# Changing a nanobody against an ArsR-type protein

The target is an HTH arsR-type domain-containing protein from Thermanaerothrix: MNENSAFTDPYDSLAALFRALSHPARLAILEVLREGEACVCHIETLLGLRQAYVSQQLMLLRQSRLVSMRRQGWNVFYYISDPRVFEVLDQARAMLPAPLPPLPRTPASQCTCPKCRIAPQMQ

The starting nanobody (both chains are numbered sequentially): QVQLVESGGGLVRPGGSLRLSCAASGSISSLNSVGWYRQAPGKQRELVARINSRGSTYYADSVKGRFTISRDNAKNAVYLQMNSLKPEDTAVYYCNALRIGAGFENYWGQGTQVTVSS

This is the structural model for those sequences.
Amino acid sequence: MNENSAFTDPYDSLAALFRALSHPARLAILEVLREGEACVCHIETLLGLRQAYVSQQLMLLRQSRLVSMRRQGWNVFYYISDPRVFEVLDQARAMLPAPLPPLPRTPASQCTCPKCRIAPQMQ
Amino acid sequence: QVQLVESGGGLVRPGGSLRLSCAASGSISSLNSVGWYRQAPGKQRELVARINSRGSTYYADSVKGRFTISRDNAKNAVYLQMNSLKPEDTAVYYCNALRIGAGFENYWGQGTQVTVSS
Repeated sequence: MNENSAFTDPYDSLAALFRALSHPARLAILEVLREGEACVCHIETLLGLRQAYVSQQLMLLRQSRLVSMRRQGWNVFYYISDPRVFEVLDQARAMLPAPLPPLPRTPASQCTCPKCRIAPQMQ
Repeated sequence: QVQLVESGGGLVRPGGSLRLSCAASGSISSLNSVGWYRQAPGKQRELVARINSRGSTYYADSVKGRFTISRDNAKNAVYLQMNSLKPEDTAVYYCNALRIGAGFENYWGQGTQVTVSS
């Protein structure tokens, strides 16, 4: 199957956006980033997902232009590209037939230090 | 379903200590992350500390060096040791737990009051 004509169907772009959103780990990462930027180790600490997995999910979110990154020295910080994504997500939650338990709105502090990782894991 | 019950709150003078406990009805070893939030009257709920299943910890700057989060899988509990308490630490403290896998599970306790006043 060869699907290389992405520029000819604007609904392909919209569908790709919703595919990026339809994953629990990616939704949780977006919530971490809602109010501030974070590095991978900060996200891993807050959510308990392994750093390699977080990096993979961040790559998918970047490909969908939902998340951007900036470098400062050796540190990479991720942030929300377009906060309107939360208007979409919040409205989608309002469409559900029953109230969900409150989602964690875990605000991410702006992380300036890779020492959010556990340095003492020496073994 | 996991239920979380906080205890250990109370009234303490500035400079004092308290130890909060969060007891879970299910195994905490299966939870990705457990932590403490606090909410003072008229303010938004803020993250205080978290500990993940691998023992990595996070502390808000306002409590770093004074508070210590820990977990005891055998007792199925998470603790927040609060030292050098200040009046600005006065709040309702809530336990929160996350399990993220095929689904997304978010659990909150009902809260325990901490009051720091002379």

Every structure and outcome here is a computer prediction, not an experimental measurement.

## N32S, A102I and N106R

Problem: How does the binder fare with N32S in CDR1, plus A102I and N106R in CDR3?

Solution: The design is predicted to weaken binding greatly, and it has no reliable pose. At the start, binder Asn32 and Asn106 hydrogen-bond to the backbone of target Gly48 and Pro102, respectively, while binder Ala102 only grazes the target. A shorter serine and longer arginine may miss those bonds.

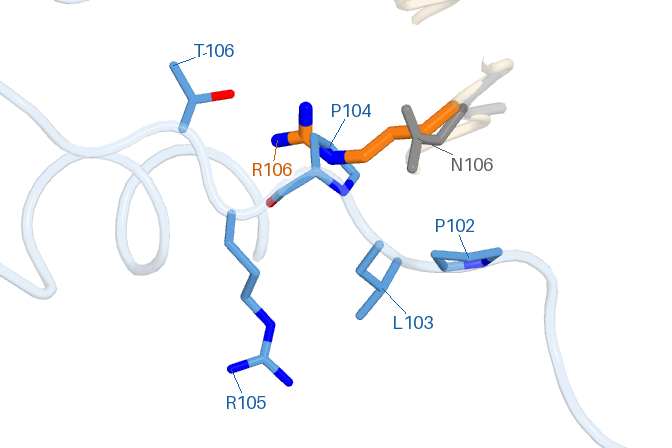
N106R on the earlier pose near target Pro102 and Arg105, with the old side chain gray, the new orange and target residues blue. Dashes in these pictures mark polar contacts in a single prediction; the text goes by what most predictions agree on, which may be fewer bonds.

## S33I, I100P and F104L

Problem: What about S33I in CDR1 with I100P and F104L in CDR3?

Solution: Together they are predicted to weaken binding sharply, leaving the pose uncertain. Originally, binder Ser33 bonds to target Leu46's backbone, binder Ile100 lies against target Ala25, Leu47 and Leu49, and binder Phe104 meets target Ala28 and Leu103. Isoleucine lacks serine's hydroxyl and proline constrains the loop; either could matter.

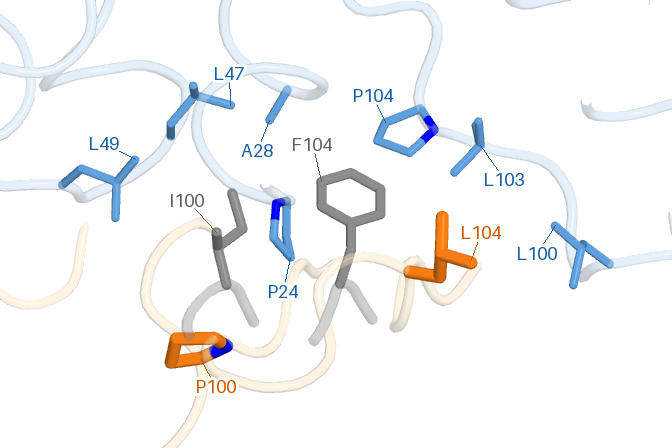
F104L and I100P on the earlier pose near target Ala28, Leu47 and Leu103.

## R54W, A102L and N106Q

Problem: What follows from R54W in CDR2 with A102L and N106Q in CDR3?

Solution: Predicted binding stays about level. Binder Arg54 forms a salt bridge with target Glu44 but sits near the like-charged target Arg50. Tryptophan instead rests against both and the loop between them, perhaps an even trade. Binder Leu102 makes no lasting contact, and binder Gln106 swaps a backbone bond for contact with target Pro101.

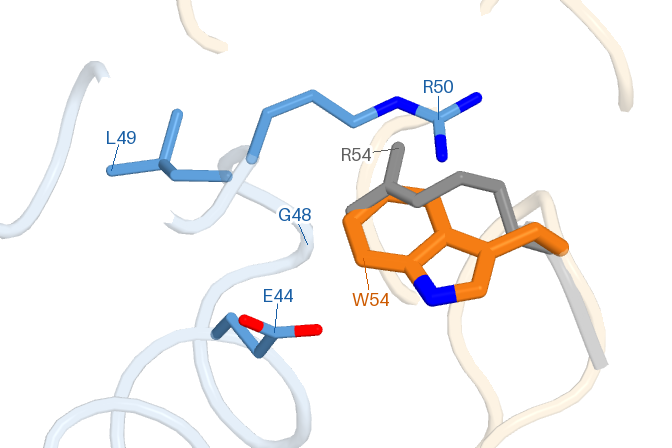
R54W beside target Glu44, Gly48, Leu49 and Arg50.

## T57S, I100V and F104N

Problem: How do T57S in CDR2 and I100V and F104N in CDR3 affect binding?

Solution: They are predicted to weaken it severely, and no dependable pose emerges. Binder Thr57 only brushes target Thr45, so the likelier cause is CDR3, where smaller valine and polar asparagine offer less cover for the target's alanines and leucines.

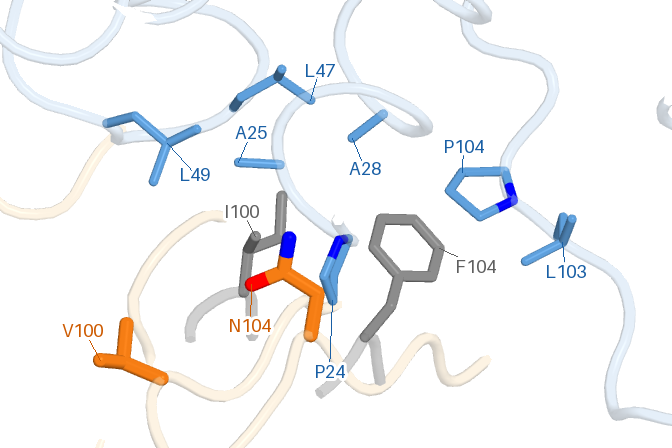
I100V and F104N on the earlier pose near target Ala25, Ala28 and Leu103.

## F104L

Problem: What does F104L in CDR3 do alone?

Solution: It is predicted to strengthen binding greatly and becomes the running best. Leucine keeps contact with target Leu103 and trades target Ala28 for Pro24, while binder Asn106 gains a bond to target Pro101's backbone. A compact hydrophobic side chain seems to fit better than a ring. This points to S33I or I100P as the earlier problem.

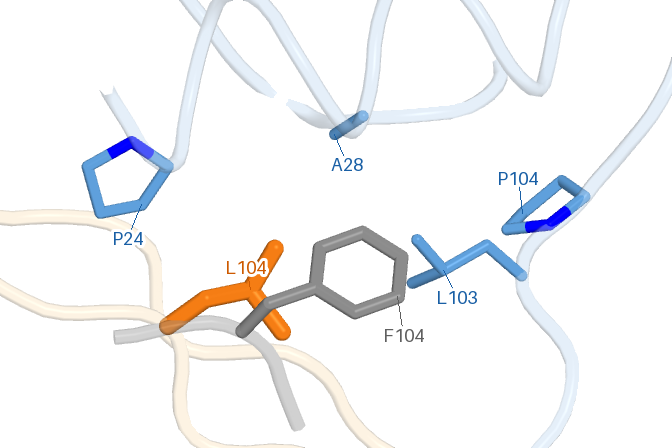
F104L among target Pro24, Ala28 and Leu103.

## N52T, S53I and E105Y

Problem: What happens with N52T and S53I in CDR2 and E105Y in CDR3?

Solution: The set is predicted to weaken binding. Threonine at binder position 52 touches target Thr45 and Gly48 but loses asparagine's bond to target Glu44's backbone, possibly through shorter reach. Binder Tyr58 also leaves target His42 and Leu46 for Thr45. Binder Ile53 and Tyr105 make little or no contact.

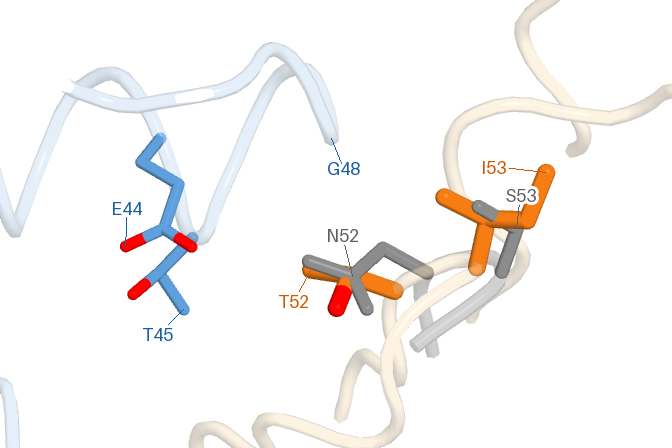
N52T and S53I near target Glu44, Thr45 and Gly48.

## S33N, R54P and G103D

Problem: What comes of S33N in CDR1, R54P in CDR2 and G103D in CDR3?

Solution: This design is predicted to weaken binding markedly and cannot be placed with confidence. Proline cannot reproduce binder Arg54's salt bridge or its bonds to the backbone of target Gly48 and Leu49, and may distort CDR2. Asparagine may not fit where binder Ser33 meets target Leu46. The replaced binder Gly103 only skims target Pro24.

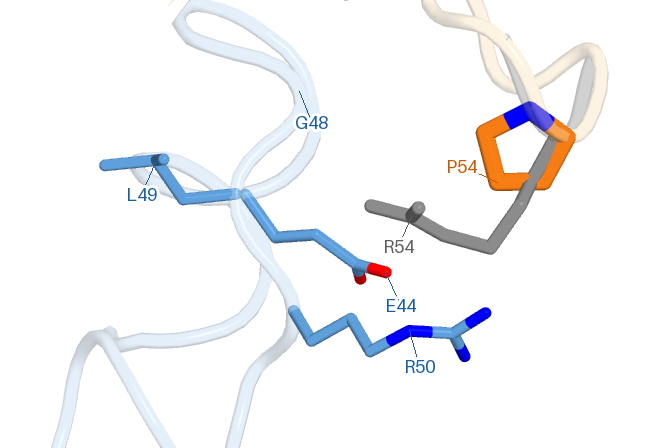
R54P on the earlier pose near target Glu44 and Arg50.

## S33T, S56E and L104K

Problem: How do S33T in CDR1, S56E in CDR2 and L104K in CDR3 fare?

Solution: They are predicted to weaken binding greatly, with no trustworthy pose. Lysine brings charge where binder Leu104 meets nonpolar target Pro24 and Leu103. Glutamate replaces binder Ser56, which touches target Thr45, and may repel nearby target Glu44. Threonine keeps binder Ser33's hydroxyl but adds bulk. Any could contribute.

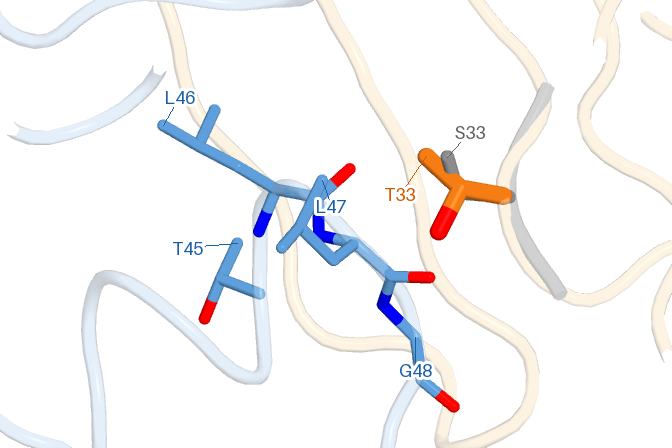
S33T on the earlier pose near target Leu46 and Leu47.

## N52Q, S56R and G103S

Problem: What do N52Q and S56R in CDR2 do alongside G103S in CDR3?

Solution: The combination is predicted to weaken binding. Binder Gln52 keeps the bond to target Glu44's backbone, and binder Ser103 remains peripheral. Binder Arg56 trades contact with target Thr45 for a salt bridge to Glu44, but binder Arg54 loses its bonds to the target backbone. The longer side chains may crowd CDR2.

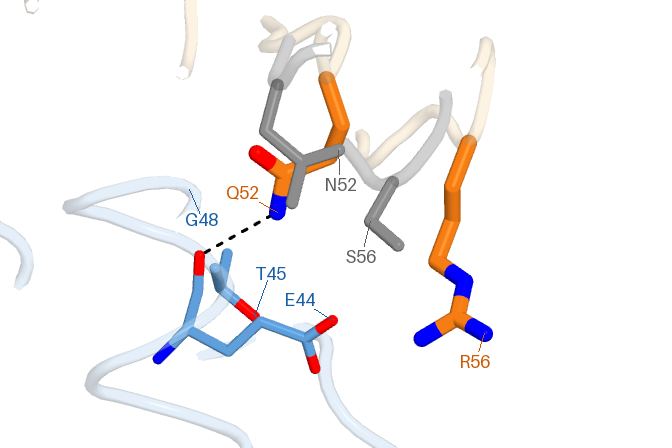
N52Q and S56R near target Glu44, Thr45 and Gly48.

## R50L, R54K and L98V

Problem: What is the effect of R50L and R54K in CDR2 with L98V in CDR3?

Solution: Predicted binding weakens sharply, and the pose is unresolved. Leucine cannot supply binder Arg50's bond to target Leu46's backbone, and lysine has fewer hydrogen-bond donors than binder Arg54. Valine may fall short of target Leu103 and Pro104, which binder Leu98 touches. Their separate effects are unknown.

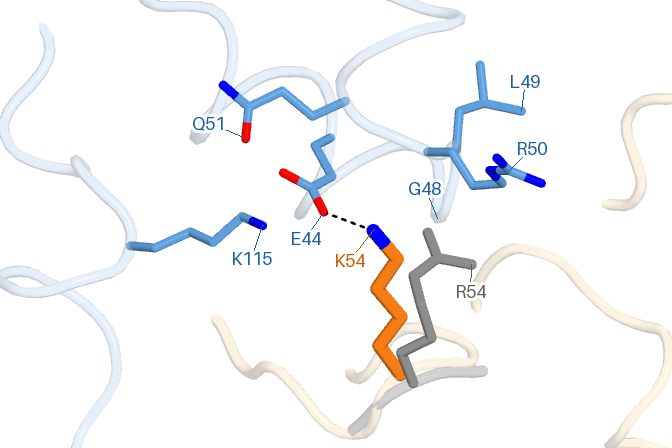
R54K on the earlier pose near target Glu44 and Arg50.

## R50I, A102D and E105Y

Problem: What about R50I in CDR2 with A102D and E105Y in CDR3?

Solution: This design is predicted to strengthen binding and becomes the running best. Binder Ile50 gives up arginine's backbone bond but still lies against target Leu46 and Pro104, nonpolar partners that plausibly suit it. Binder Asn52 gains bonds to target Glu44 and Thr45's backbone. Binder Asp102 and Tyr105 make little or no contact, though indirect contributions remain possible.

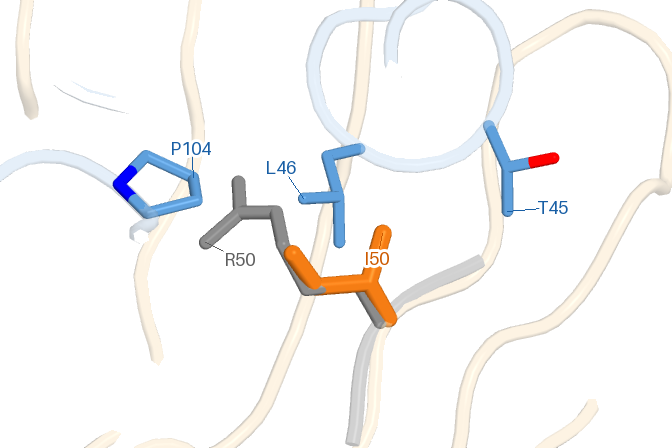
R50I beside target Leu46 and Pro104.

## R54G, S56L and G103F

Problem: How does binding respond to R54G and S56L in CDR2 and G103F in CDR3?

Solution: It is predicted to hold roughly steady. Glycine at binder position 54 loses the salt bridge with target Glu44 but also removes the positive charge near target Arg50. Binder Leu56 touches target Glu44 as well as Thr45, perhaps compensating, while binder Phe103 only grazes target Pro24.

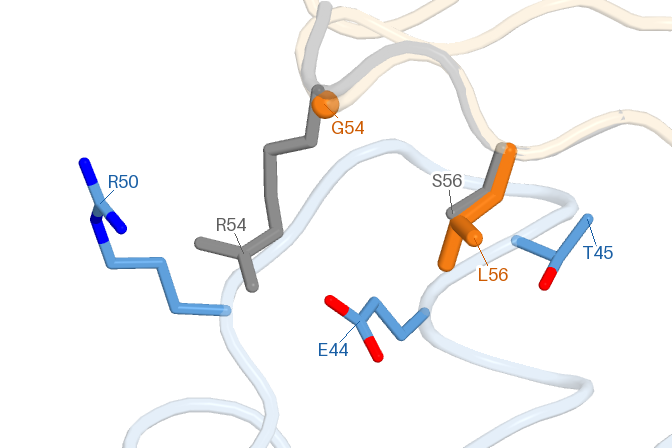
S56L and R54G near target Glu44, Thr45 and Arg50.

## S56R, T57A and N106D

Problem: What results from S56R and T57A in CDR2 with N106D in CDR3?

Solution: These changes are predicted to weaken binding. Binder Arg56 again forms a salt bridge with target Glu44, but both it and binder Asn52 lose touch with target Thr45. Binder Ala57 stays marginal. Binder Asp106 loses the bond to target Pro102's backbone, probably because aspartate lacks asparagine's amide donor.

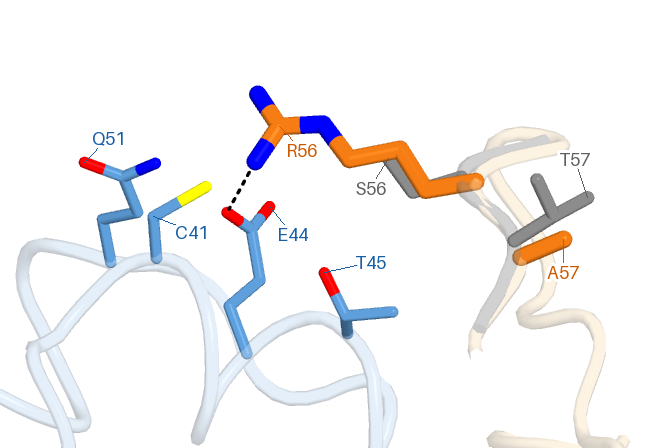
S56R and T57A near target Glu44 and Thr45.

## S53N

Problem: What does S53N in CDR2 do alone?

Solution: Predicted binding is essentially unchanged. Where serine only brushes target Gly48, asparagine rests against it and bonds to its backbone. Binder Asn52 meanwhile loses a bond to target Glu44, which may cancel the gain.

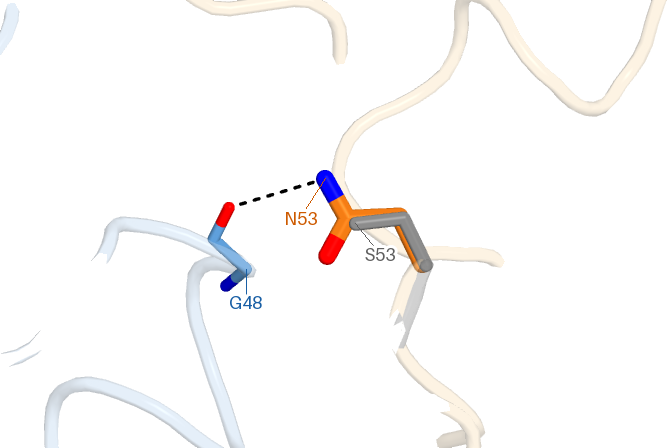
S53N beside target Gly48.

## V34M, G101S and G103S

Problem: How do V34M in CDR1 and G101S and G103S in CDR3 fare?

Solution: They are predicted to strengthen binding, giving a new running best. The contacts do not explain why: binder Met34 has no steady partner, binder Ser101 and Ser103 only skim target His23 and Pro24, and binder Asn52 loses a bond to target Glu44. Replacing flexible glycines might steady CDR3.

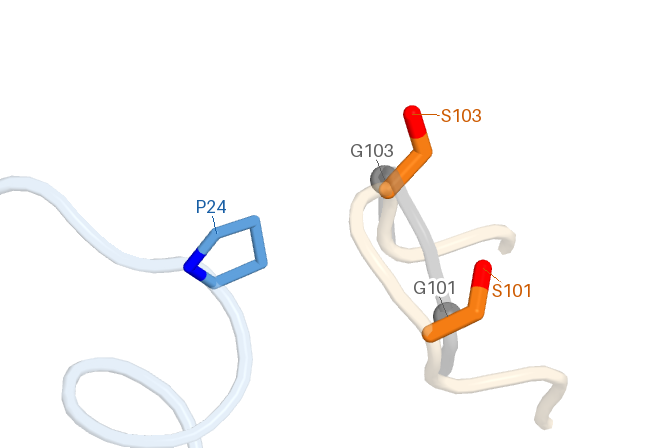
G101S and G103S near target Pro24.

## What this target wants

The best design overall carries V34M, R50I, G101S, A102D, G103S, F104L and E105Y, and is predicted to bind far more strongly than the start: QVQLVESGGGLVRPGGSLRLSCAASGSISSLNSMGWYRQAPGKQRELVAIINSRGSTYYADSVKGRFTISRDNAKNAVYLQMNSLKPEDTAVYYCNALRISDSLYNYWGQGTQVTVSS

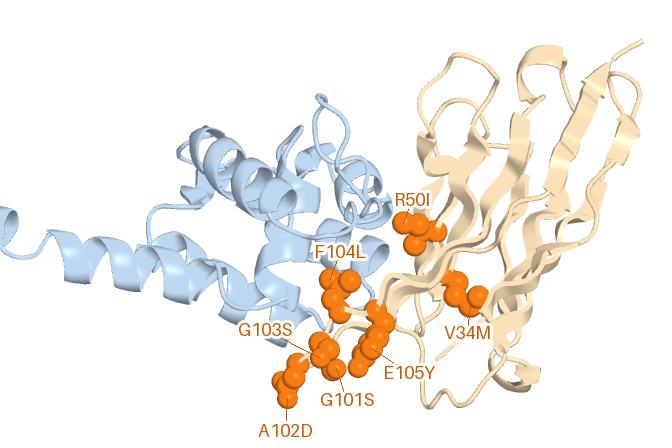
The final complex, with the target pale blue, the binder pale orange and changed side chains as orange spheres.

The predictions favor aliphatic side chains against the target's nonpolar surface. Binder Leu104, the only improvement shown in isolation, meets target Pro24 and Leu103. Binder Ile100 covers target Ala25, Leu47 and Leu49, while binder Ile50 and Leu98 share target Pro104. Aromatic binder Tyr58 lies against target His42 and Leu46.

They also favor keeping the small polar residues that bond to the target's backbone: binder Asn32, Ser33, Asn52 and Asn106. Binder Arg54 makes several contacts, yet designs with tryptophan or glycine there fare about equally.

Designs with arginine at binder position 56, asparagine or lysine at 104, proline at 54 or 100, smaller residues at 98 or 100, or any tested replacement at 33 are predicted to bind more weakly. Each of these changes comes with others, so they are cautions rather than firm rules.